Biochemist: What surface does this antibody Fv cover on its target, a DUF4333 domain-containing protein from Microbacteriaceae?

The target sequence is: MVGRTGRLLAAGVTAVASAAALAGCTVSASAERTVSPPRFEASVADALEQEVGQRPEVDCGTDDVELVEGNTVHCDIGAEGDTTVYDSTVEVRDVDGSRYSVRVEVAEQPKTP

The starting design is: VH: EVQLVESGGGLIQPGGSLRLSCSASEFTFGSAFLTWVRQAPGKGLEWVSIIMMFGNIQYADSVKGRFSISRDDSRNTLYLQMNSLRAEDTAVYYCARLSMVLVDNRQTFKLAIWGQGTMVTVSS VL: QSALTQPPSASGSPGQSVTISCTGTRSDVGNFKYVSWYQQHPGKAPKLIISETSKRPSGVPARFSGSKSGNRASLTVSGLQTEDEADYYCSSWDRSGRRIVFGTGTKVTVL

Predicted structure:
């Protein structure tokens, strides 16, 4: 069970580059596939950078993200040197083994401190 | 309920300048995503300008160099400075708040909150 | 890119369905992937009724639906009611021009 899906994630498939899932998913030892917060955050940051023109700082918390169709994670979107933070709702989509894409909806106004 | 209110419209001669304002009743404009959209009498909607996260600004080609979008956080107000006005700038000007959605590696926008509009007439 | 093309008018009787198309004006509309739809009653500001091609915001009646096939997006109003008489605009993000584009608009008449 473990190790085989990690081999798939380590491939770092560039074909995923057109979707927010550019980063390869890390193999999980559980029966459910997950991706680490740093890798999930990188997928979100990569996608936003392509469309916004600068790379945001993304914080999706500390829990591994389950690769289940429709799973939703809240991530903070910020920028270096700026105290402004936006909430975002990130939905896991198009799950195919360890591959996935994301839907990112950024809140219309910043979070209240 | 969040509301947007535009002001500053009126009658102006070609070549003149006018500044439109848009204020919000229940939120801080800060880093909110905001846009101006206009509609000439009897015509369709035309996008004018947008200010997005991190201060990214874009203009329609028809107004680039003549119009300037800005906001003043201390006054909680969005502005559209319109210079070198022409007859074709005659329209109702709306401000709107939008959200950004990224899906399938493409961004899209939805303009969920609109003001009532302010009329600008450019006539000699 | 110029405007997204819509038919200038459409009509139906109460209870019928009306479908409005939205097509890019150039052969390459690859930047035209997702659309939003806006309803505008006379003298009023536009109101968002569909986002992301097919998602309906909270409070919008289920009789409004959206779809897309290839270079054409569609808004369908089923079970047409008199209050659906309005102008309808599609909109999309033109990635290459980095601009918001609105369709030419469709006046829907309820007979």
């Amino acid at each position: 069970m473990v190790g085989r899906t990690g081999r798939l994630l380590a491939a770092g498939v560039t074909a995923v580059a057109s979707a927010a899932a550019l980063a390869g998913c890390t193999v999980s030892a559980s029966a459910e596939r997950t991706v680490s917060p740093p890798r999930f955050e990188a997928s979100v940051a990569d996608a936003l950078e392509q469309e916004v023109g600068q790379r945001p700082e993304v914080d999706c918390g500390t829990d591994d993200v389950e690769l289940v169709e429709g799973n939703t994670v809240h991530c903070d979107i910020g920028a270096e040197g700026d105290t402004t933070v936006y909430d975002s709702t990130v939905e896991v989509r198009d799950v195919d083994g360890s591959r996935y894409s994301v839907r990112v909806e950024v809140a219309e106004q910043p979070k209240t401190p | 309920e969040v509301q947007l209110v535009e002001s500053g419209g009126g009658l102006i001669q070609p070549g003149g300048s006018l500044r439109l304002s848009c204020s919000a009743s229940e939120f801080t404009f800060g880093s909110a995503f905001l846009t101006w959209v206009r509609q000439a009498p009897g015509k369709g909607l035309e996008w004018v300008s947008i200010i997005m996260m991190f201060g990214n600004i874009q203009y329609a080609d028809s107004v680039k160099g003549r119009f300037s979008i800005s906001r003043d956080d201390s006054r909680n107000t969005l502005y559209l400075q319109m210079n070198s006005l022409r007859a074709e700038d005659t329209a109702v000007y709306y401000c709107a708040r939008l959200s950004m959605v990224l899906v399938d590696n493409r961004q899209t926008f939805k303009l969920a909150i609109w003001g009532q509009g302010t009329m600008v007439t450019v006539s000699s | 890119q110029s405007a997204l093309t819509q038919p200038p008018s459409a009509s139906g009787s109460p209870g019928q369905s009306v479908t409005i198309s939205c097509t890019g004006t150039r052969s390459d509309v690859g930047n035209f992937k997702y659309v939003s739809w806006y309803q505008q009653h006379p003298g009023k500001a536009p109101k968002l009724i569909i986002s992301e091609t097919s998602k309906r915001p909270s409070g919008v009646p289920a009789r409004f639906s959206g779809s897309k096939s290839g270079n054409r997006a569609s808004l369908t109003v089923s079970g047409l009611q008199t209050e659906d008489e309005a102008d309808y605009y599609c909109s999309s993000w033109d990635r290459s021009g980095r601009r918001i584009v609105f369709g030419t608009g469709t006046k829907v008449t309820v007979l």

Structural biologist: It covers a helix, neighbouring strands and nearby loops. The target offers hydrophobic Val52, Tyr86, Val104 and Val106 alongside charged Glu51, Arg103, Glu105 and Glu108. Numbering runs sequentially along each chain, without an antibody scheme. All structures and outcomes here are computed, so each verdict reflects a prediction rather than a measurement.

Biochemist: What comes of VH Arg97 to Phe with VH Val101 to Ala?

Structural biologist: Predicted affinity decreases. VH Arg97 originally forms a salt bridge with target Glu108 and a hydrogen bond to Gln109, while VH Val101 rests against target Arg103 and Glu105. The candidate cannot be placed reliably, so losing those contacts is only a plausible explanation.

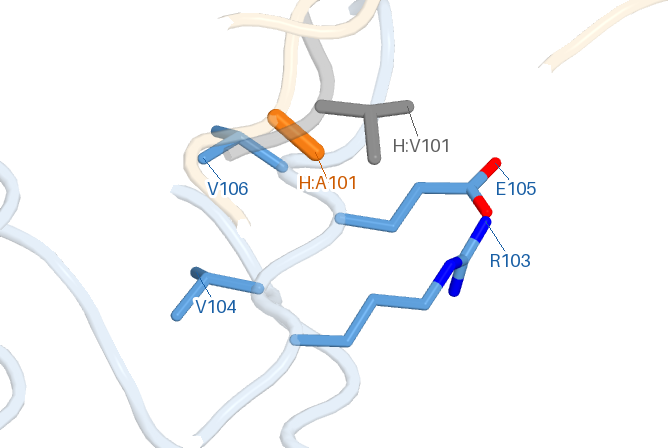
VH Val101 to Ala is overlaid on the earlier pose, with the old side chain gray, the new one orange and target Arg103 through Val106 blue. The close-ups each come from a single predicted structure, whose polar contacts are dashed; the text counts only contacts that most of the models share.

Biochemist: And VH Phe33 to Tyr with VL Arg98 to Ile?

Structural biologist: That is a predicted loss. The swaps add a hydroxyl where VH Phe33 meets target Tyr86 and Val106, and remove a side chain that hydrogen-bonds to the target's Glu51 backbone. Either could hurt, but the new pose is uncertain.

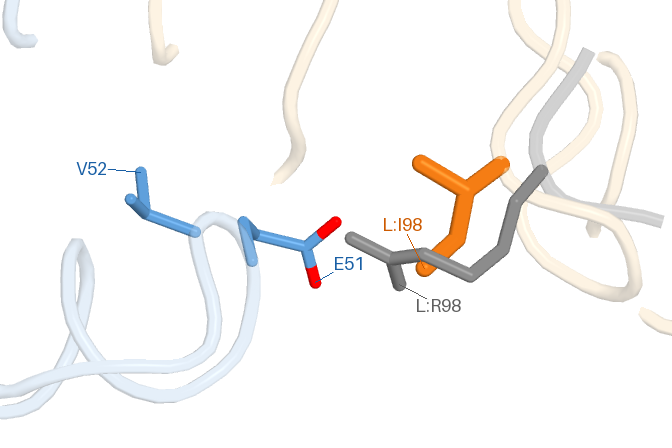
VL Arg98 to Ile is overlaid on the earlier pose beside target Glu51 and Val52.

Biochemist: What about VH Asp104 to Asn with VH Ile113 to Ser?

Structural biologist: The pair is predicted to be neutral and is not kept. VH Asn104 removes a negative charge near target Asp94 and hydrogen-bonds to Asp94, Ser101 and the Val102 backbone, while VH position 113 loses a marginal contact with target Glu108. These attractive new bonds bring no net benefit.

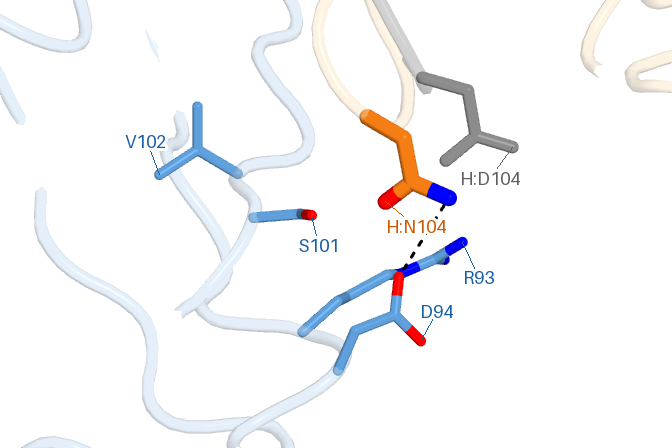
VH Asp104 to Asn appears with target Arg93, Asp94, Ser101 and Val102.

Biochemist: How do VH Val101 to Gln and VH Leu102 to Arg fare?

Structural biologist: Predicted affinity decreases sharply. VH Leu102 nestles against target Ala47, Glu51 and Val104, pairing its backbone with Val104. A charge probably fits poorly between helix and strand, though there is no dependable pose and either swap could be responsible.

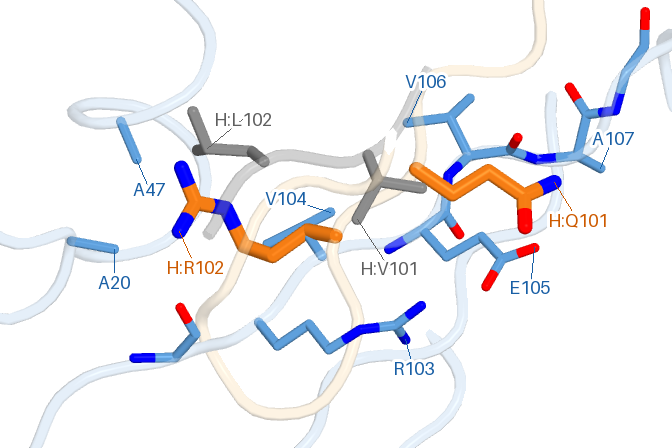
VH Val101 to Gln and Leu102 to Arg are overlaid on the earlier pose near target Ala47, Arg103 and Val104.

Biochemist: And VH Ser31 to Asp with VH Ser99 to Lys?

Structural biologist: Together they are predicted to be damaging. The serines contact target Tyr86 and Glu108, respectively. Without a trustworthy pose, it is unclear how either new charge sits.

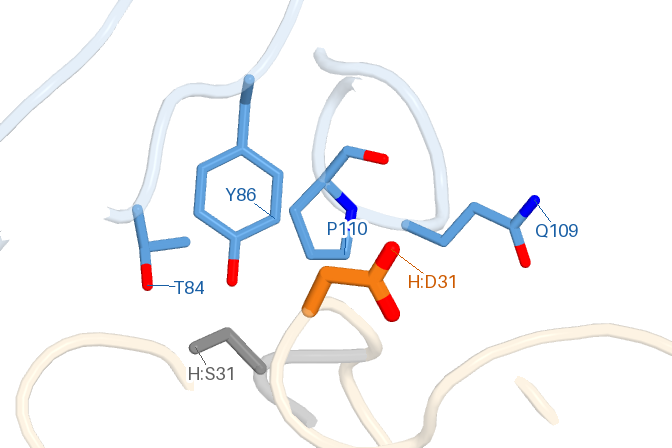
VH Ser31 to Asp is overlaid on the earlier pose near target Tyr86 and Gln109.

Biochemist: What about VH Ser31 to Thr with VH Arg97 to Ile?

Structural biologist: Predicted affinity increases, making this the running best. VH Thr31 hydrogen-bonds to target Gln109, while VH Gly30 and Ala32 take over contact with target Tyr86. VH Ile97 still touches target Glu108 without the salt bridge, and VH Ala32 gains backbone pairing with that glutamate. The rearranged contacts may outweigh the lost charge pair.

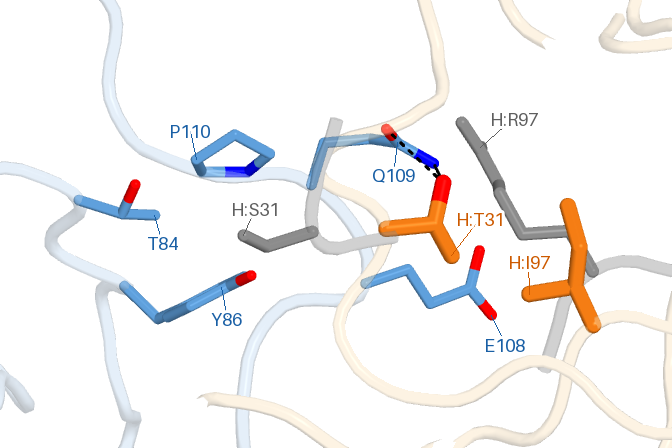
VH Ser31 to Thr and Arg97 to Ile appear with target Tyr86, Glu108 and Gln109.

Biochemist: And VH Ile97 back to Arg, with VH Leu111 to Tyr?

Structural biologist: That is a large predicted gain, and both carry forward. Yet VH Arg97 only grazes target Glu108 and Gln109, and VH position 111 has no persistent contact before or after, so direct contacts explain little. The effect may be indirect: VH Thr31 now lies against target Tyr86 and Val106, and VH Thr28 takes over the bond to target Gln109.

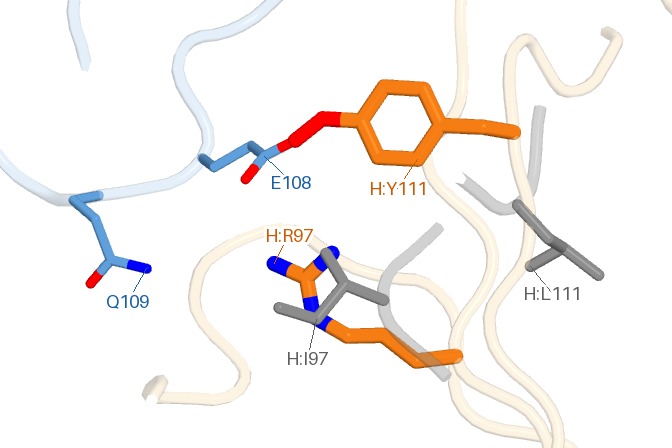
VH Ile97 to Arg and Leu111 to Tyr are shown with target Glu108 and Gln109.

Biochemist: What follows from VH Met100 to Leu with VH Tyr111 to Ser?

Structural biologist: They are predicted to be tolerated, with no gain, so the running best stands. VH Leu100 sits against target Leu48, which methionine only brushes, and VH Ser111 skims target Glu108. The tyrosine may be dispensable, or the swaps may offset each other.

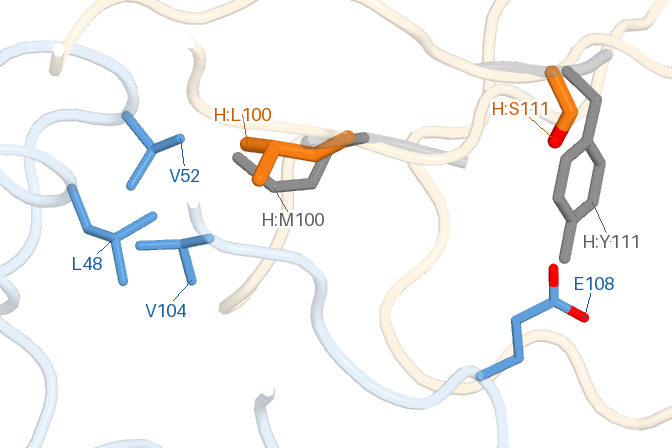
VH Met100 to Leu and Tyr111 to Ser appear with target Leu48, Val52, Val104 and Glu108.

Biochemist: How about VH Gln107 to Arg with VL Val29 to Phe?

Structural biologist: Predicted affinity decreases. VH Arg107 adds a salt bridge to target Glu51, but VL Trp93 loses its hydrogen bond there, and VH Asn56 loses its bond to target Val52. One new interaction may be displacing others. VL position 29 makes no stable target contact either way, though it could act indirectly.

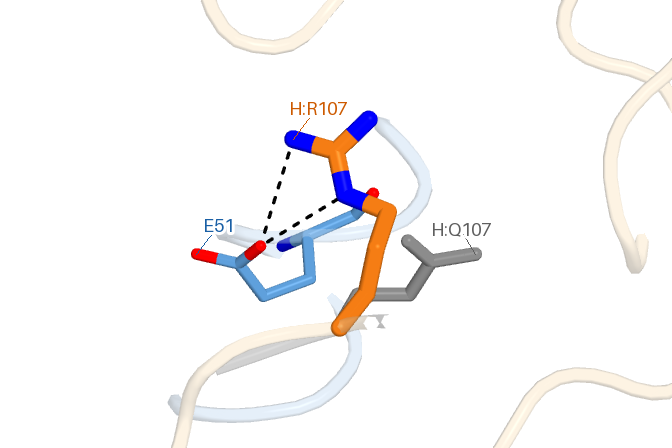
VH Gln107 to Arg is shown beside target Glu51.

Biochemist: And VH Met53 to Trp with VH Val101 to Lys?

Structural biologist: This candidate is predicted to be strongly deleterious. Tryptophan may crowd the spot where VH Met53 meets target Val106, and lysine puts positive charge where VH Val101 touches target Arg103. Both are inferences, since no reliable pose emerges.

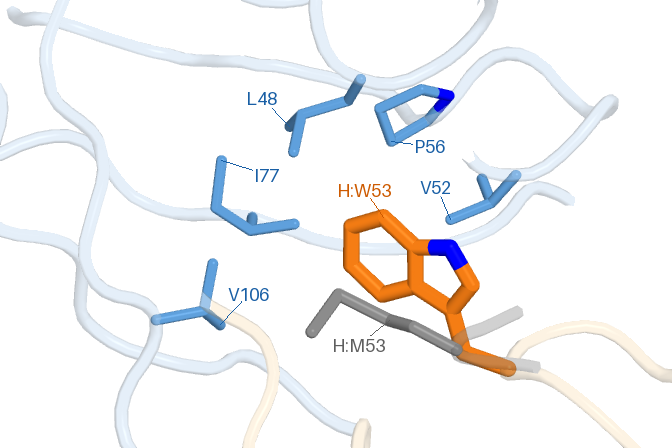
VH Met53 to Trp appears with target Leu48, Val52, Ile77 and Val106.

Biochemist: What about VH Leu102 to Tyr with VH Lys110 to Arg?

Structural biologist: The result is a predicted loss. VH Tyr102 keeps the backbone bond to target Val104 but trades Leu48 for Glu51 and Val102. VH Arg110 preserves the salt bridge to target Glu105 while approaching positive Arg103. Altered packing or repulsion could account for it.

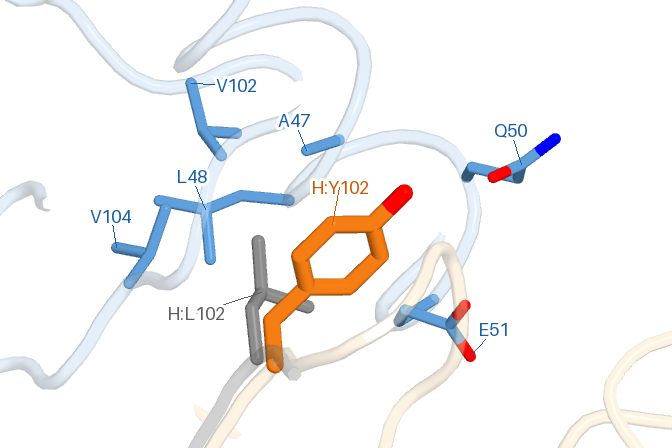
VH Leu102 to Tyr is shown among target Ala47, Leu48, Glu51, Val102 and Val104.

Biochemist: How do VH Asn56 to Gln and VH Val103 to Trp fare?

Structural biologist: Predicted affinity decreases steeply. VH Gln56 still touches target Val52 and Gln54 but lacks asparagine's bond to the Val52 backbone, suggesting that amide reach matters. VH Trp103 presses against target Arg93 and Arg103, where valine makes little contact, so its bulk may also contribute.

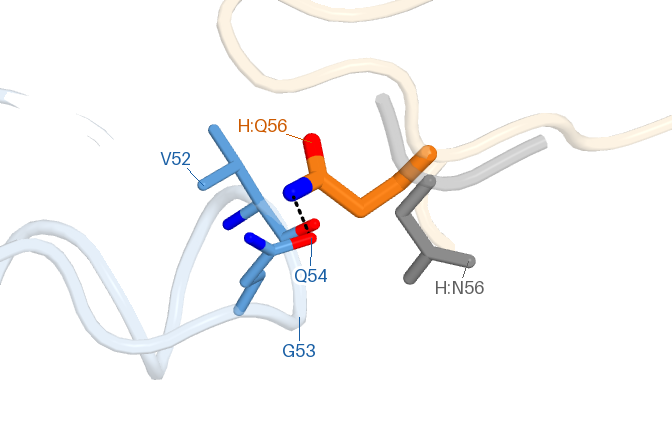
VH Asn56 to Gln appears beside target Val52, Gly53 and Gln54.

Biochemist: And VH Ser99 to Lys with VH Gln107 to Leu?

Structural biologist: They are predicted to be beneficial and join the running best. VH Lys99 lies along target Glu108, which serine now only grazes, and hydrogen-bonds to the Val106 backbone. VH Leu107 keeps contact with target Glu51 and adds a bond through its own backbone. The earlier loss with this lysine may therefore reflect VH Asp31, although the backgrounds differ.

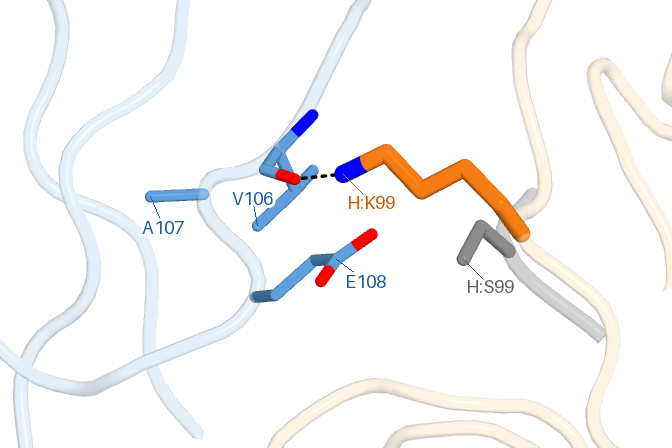
VH Ser99 to Lys is shown with target Val106, Ala107 and Glu108.

Biochemist: What comes of VH Asn105 to Asp with VH Lys110 to His?

Structural biologist: There is a large predicted loss. VH Asn105 bonds to the target's Val102 backbone through both side chain and backbone; aspartate, which lacks the amide donor, keeps neither bond. The shorter, mostly uncharged VH His110 loses the salt bridge to target Glu105. Either could dominate.

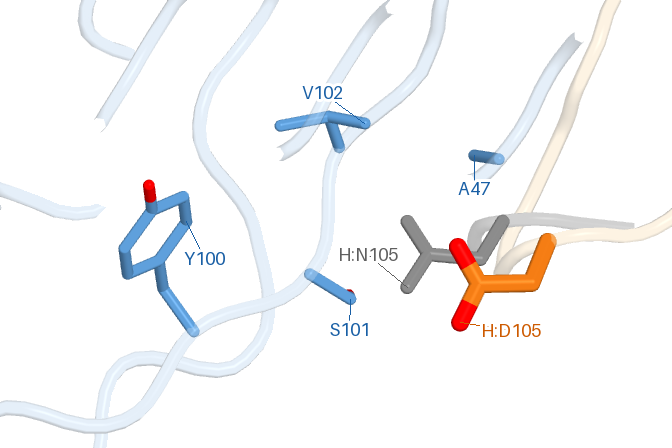
VH Asn105 to Asp appears with target Ala47, Tyr100, Ser101 and Val102.

Biochemist: How about VH Phe54 to Leu with VH Asp104 to Ala?

Structural biologist: They are predicted to be neutral and are not kept. VH Leu54 retains target Gln54, Pro56 and Ala79 but loses Ile77 and Gly78. VH Ala104 keeps only the backbone pairing with target Val102. Relief from repulsion by target Asp94 may balance the lost salt bridge to Arg93.

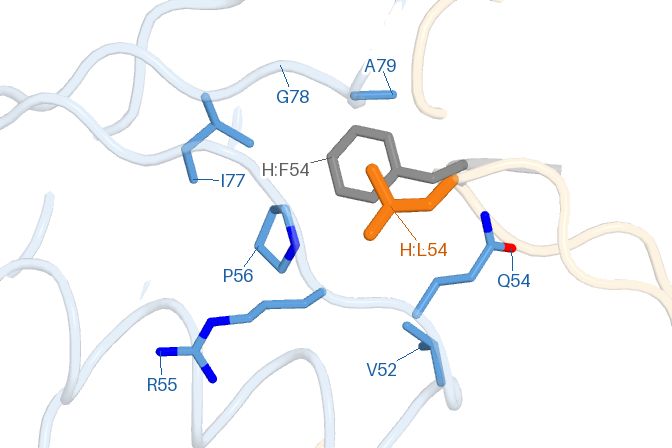
VH Phe54 to Leu is shown with target Gln54, Pro56, Ile77, Gly78 and Ala79.

Biochemist: Which design is best overall?

Structural biologist: The one carrying VH Ser31 to Thr, Ser99 to Lys, Gln107 to Leu and Leu111 to Tyr, with VH Arg97 restored. It shows a large predicted gain over the start, and its interface is modelled with confidence.

Its sequence is: VH: EVQLVESGGGLIQPGGSLRLSCSASEFTFGTAFLTWVRQAPGKGLEWVSIIMMFGNIQYADSVKGRFSISRDDSRNTLYLQMNSLRAEDTAVYYCARLKMVLVDNRLTFKYAIWGQGTMVTVSS VL: QSALTQPPSASGSPGQSVTISCTGTRSDVGNFKYVSWYQQHPGKAPKLIISETSKRPSGVPARFSGSKSGNRASLTVSGLQTEDEADYYCSSWDRSGRRIVFGTGTKVTVL

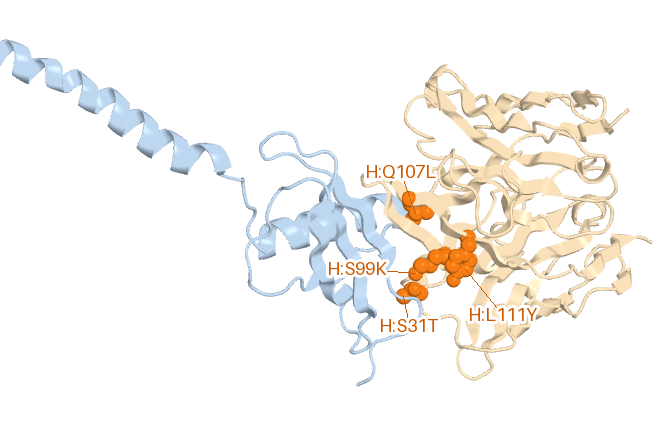
The final complex shows the target in pale blue and the binder in pale orange, with side chains that differ from the start as orange spheres.

Biochemist: So what does this target want from a binder?

Structural biologist: The predictions favor backbone pairing with target Val102 and Val104, supported by compact VH Val101, aliphatic VH Leu102 and the amide of VH Asn105. They favor hydrophobic VH Met53 against target Val106, short polar VH Asn56 at the target's Val52 backbone, and VH Thr31 beside target Tyr86.

The target's glutamates take basic partners: VH Arg97 and Lys99 at Glu108, where VH Tyr111 also hydrogen-bonds in the final model, VH Lys110 at Glu105, and VH Arg106 and VL Arg95 at Glu51, with VH Leu107 packed alongside. VH positions 54 and 104 appear more forgiving.

The predictions disfavor candidates with added bulk at VH 53, 56, 102 or 103, new charge at VH 101, 102, 105 or 107, or a replacement for VH Lys110. Because every swap comes paired with another, these individual preferences remain inferences.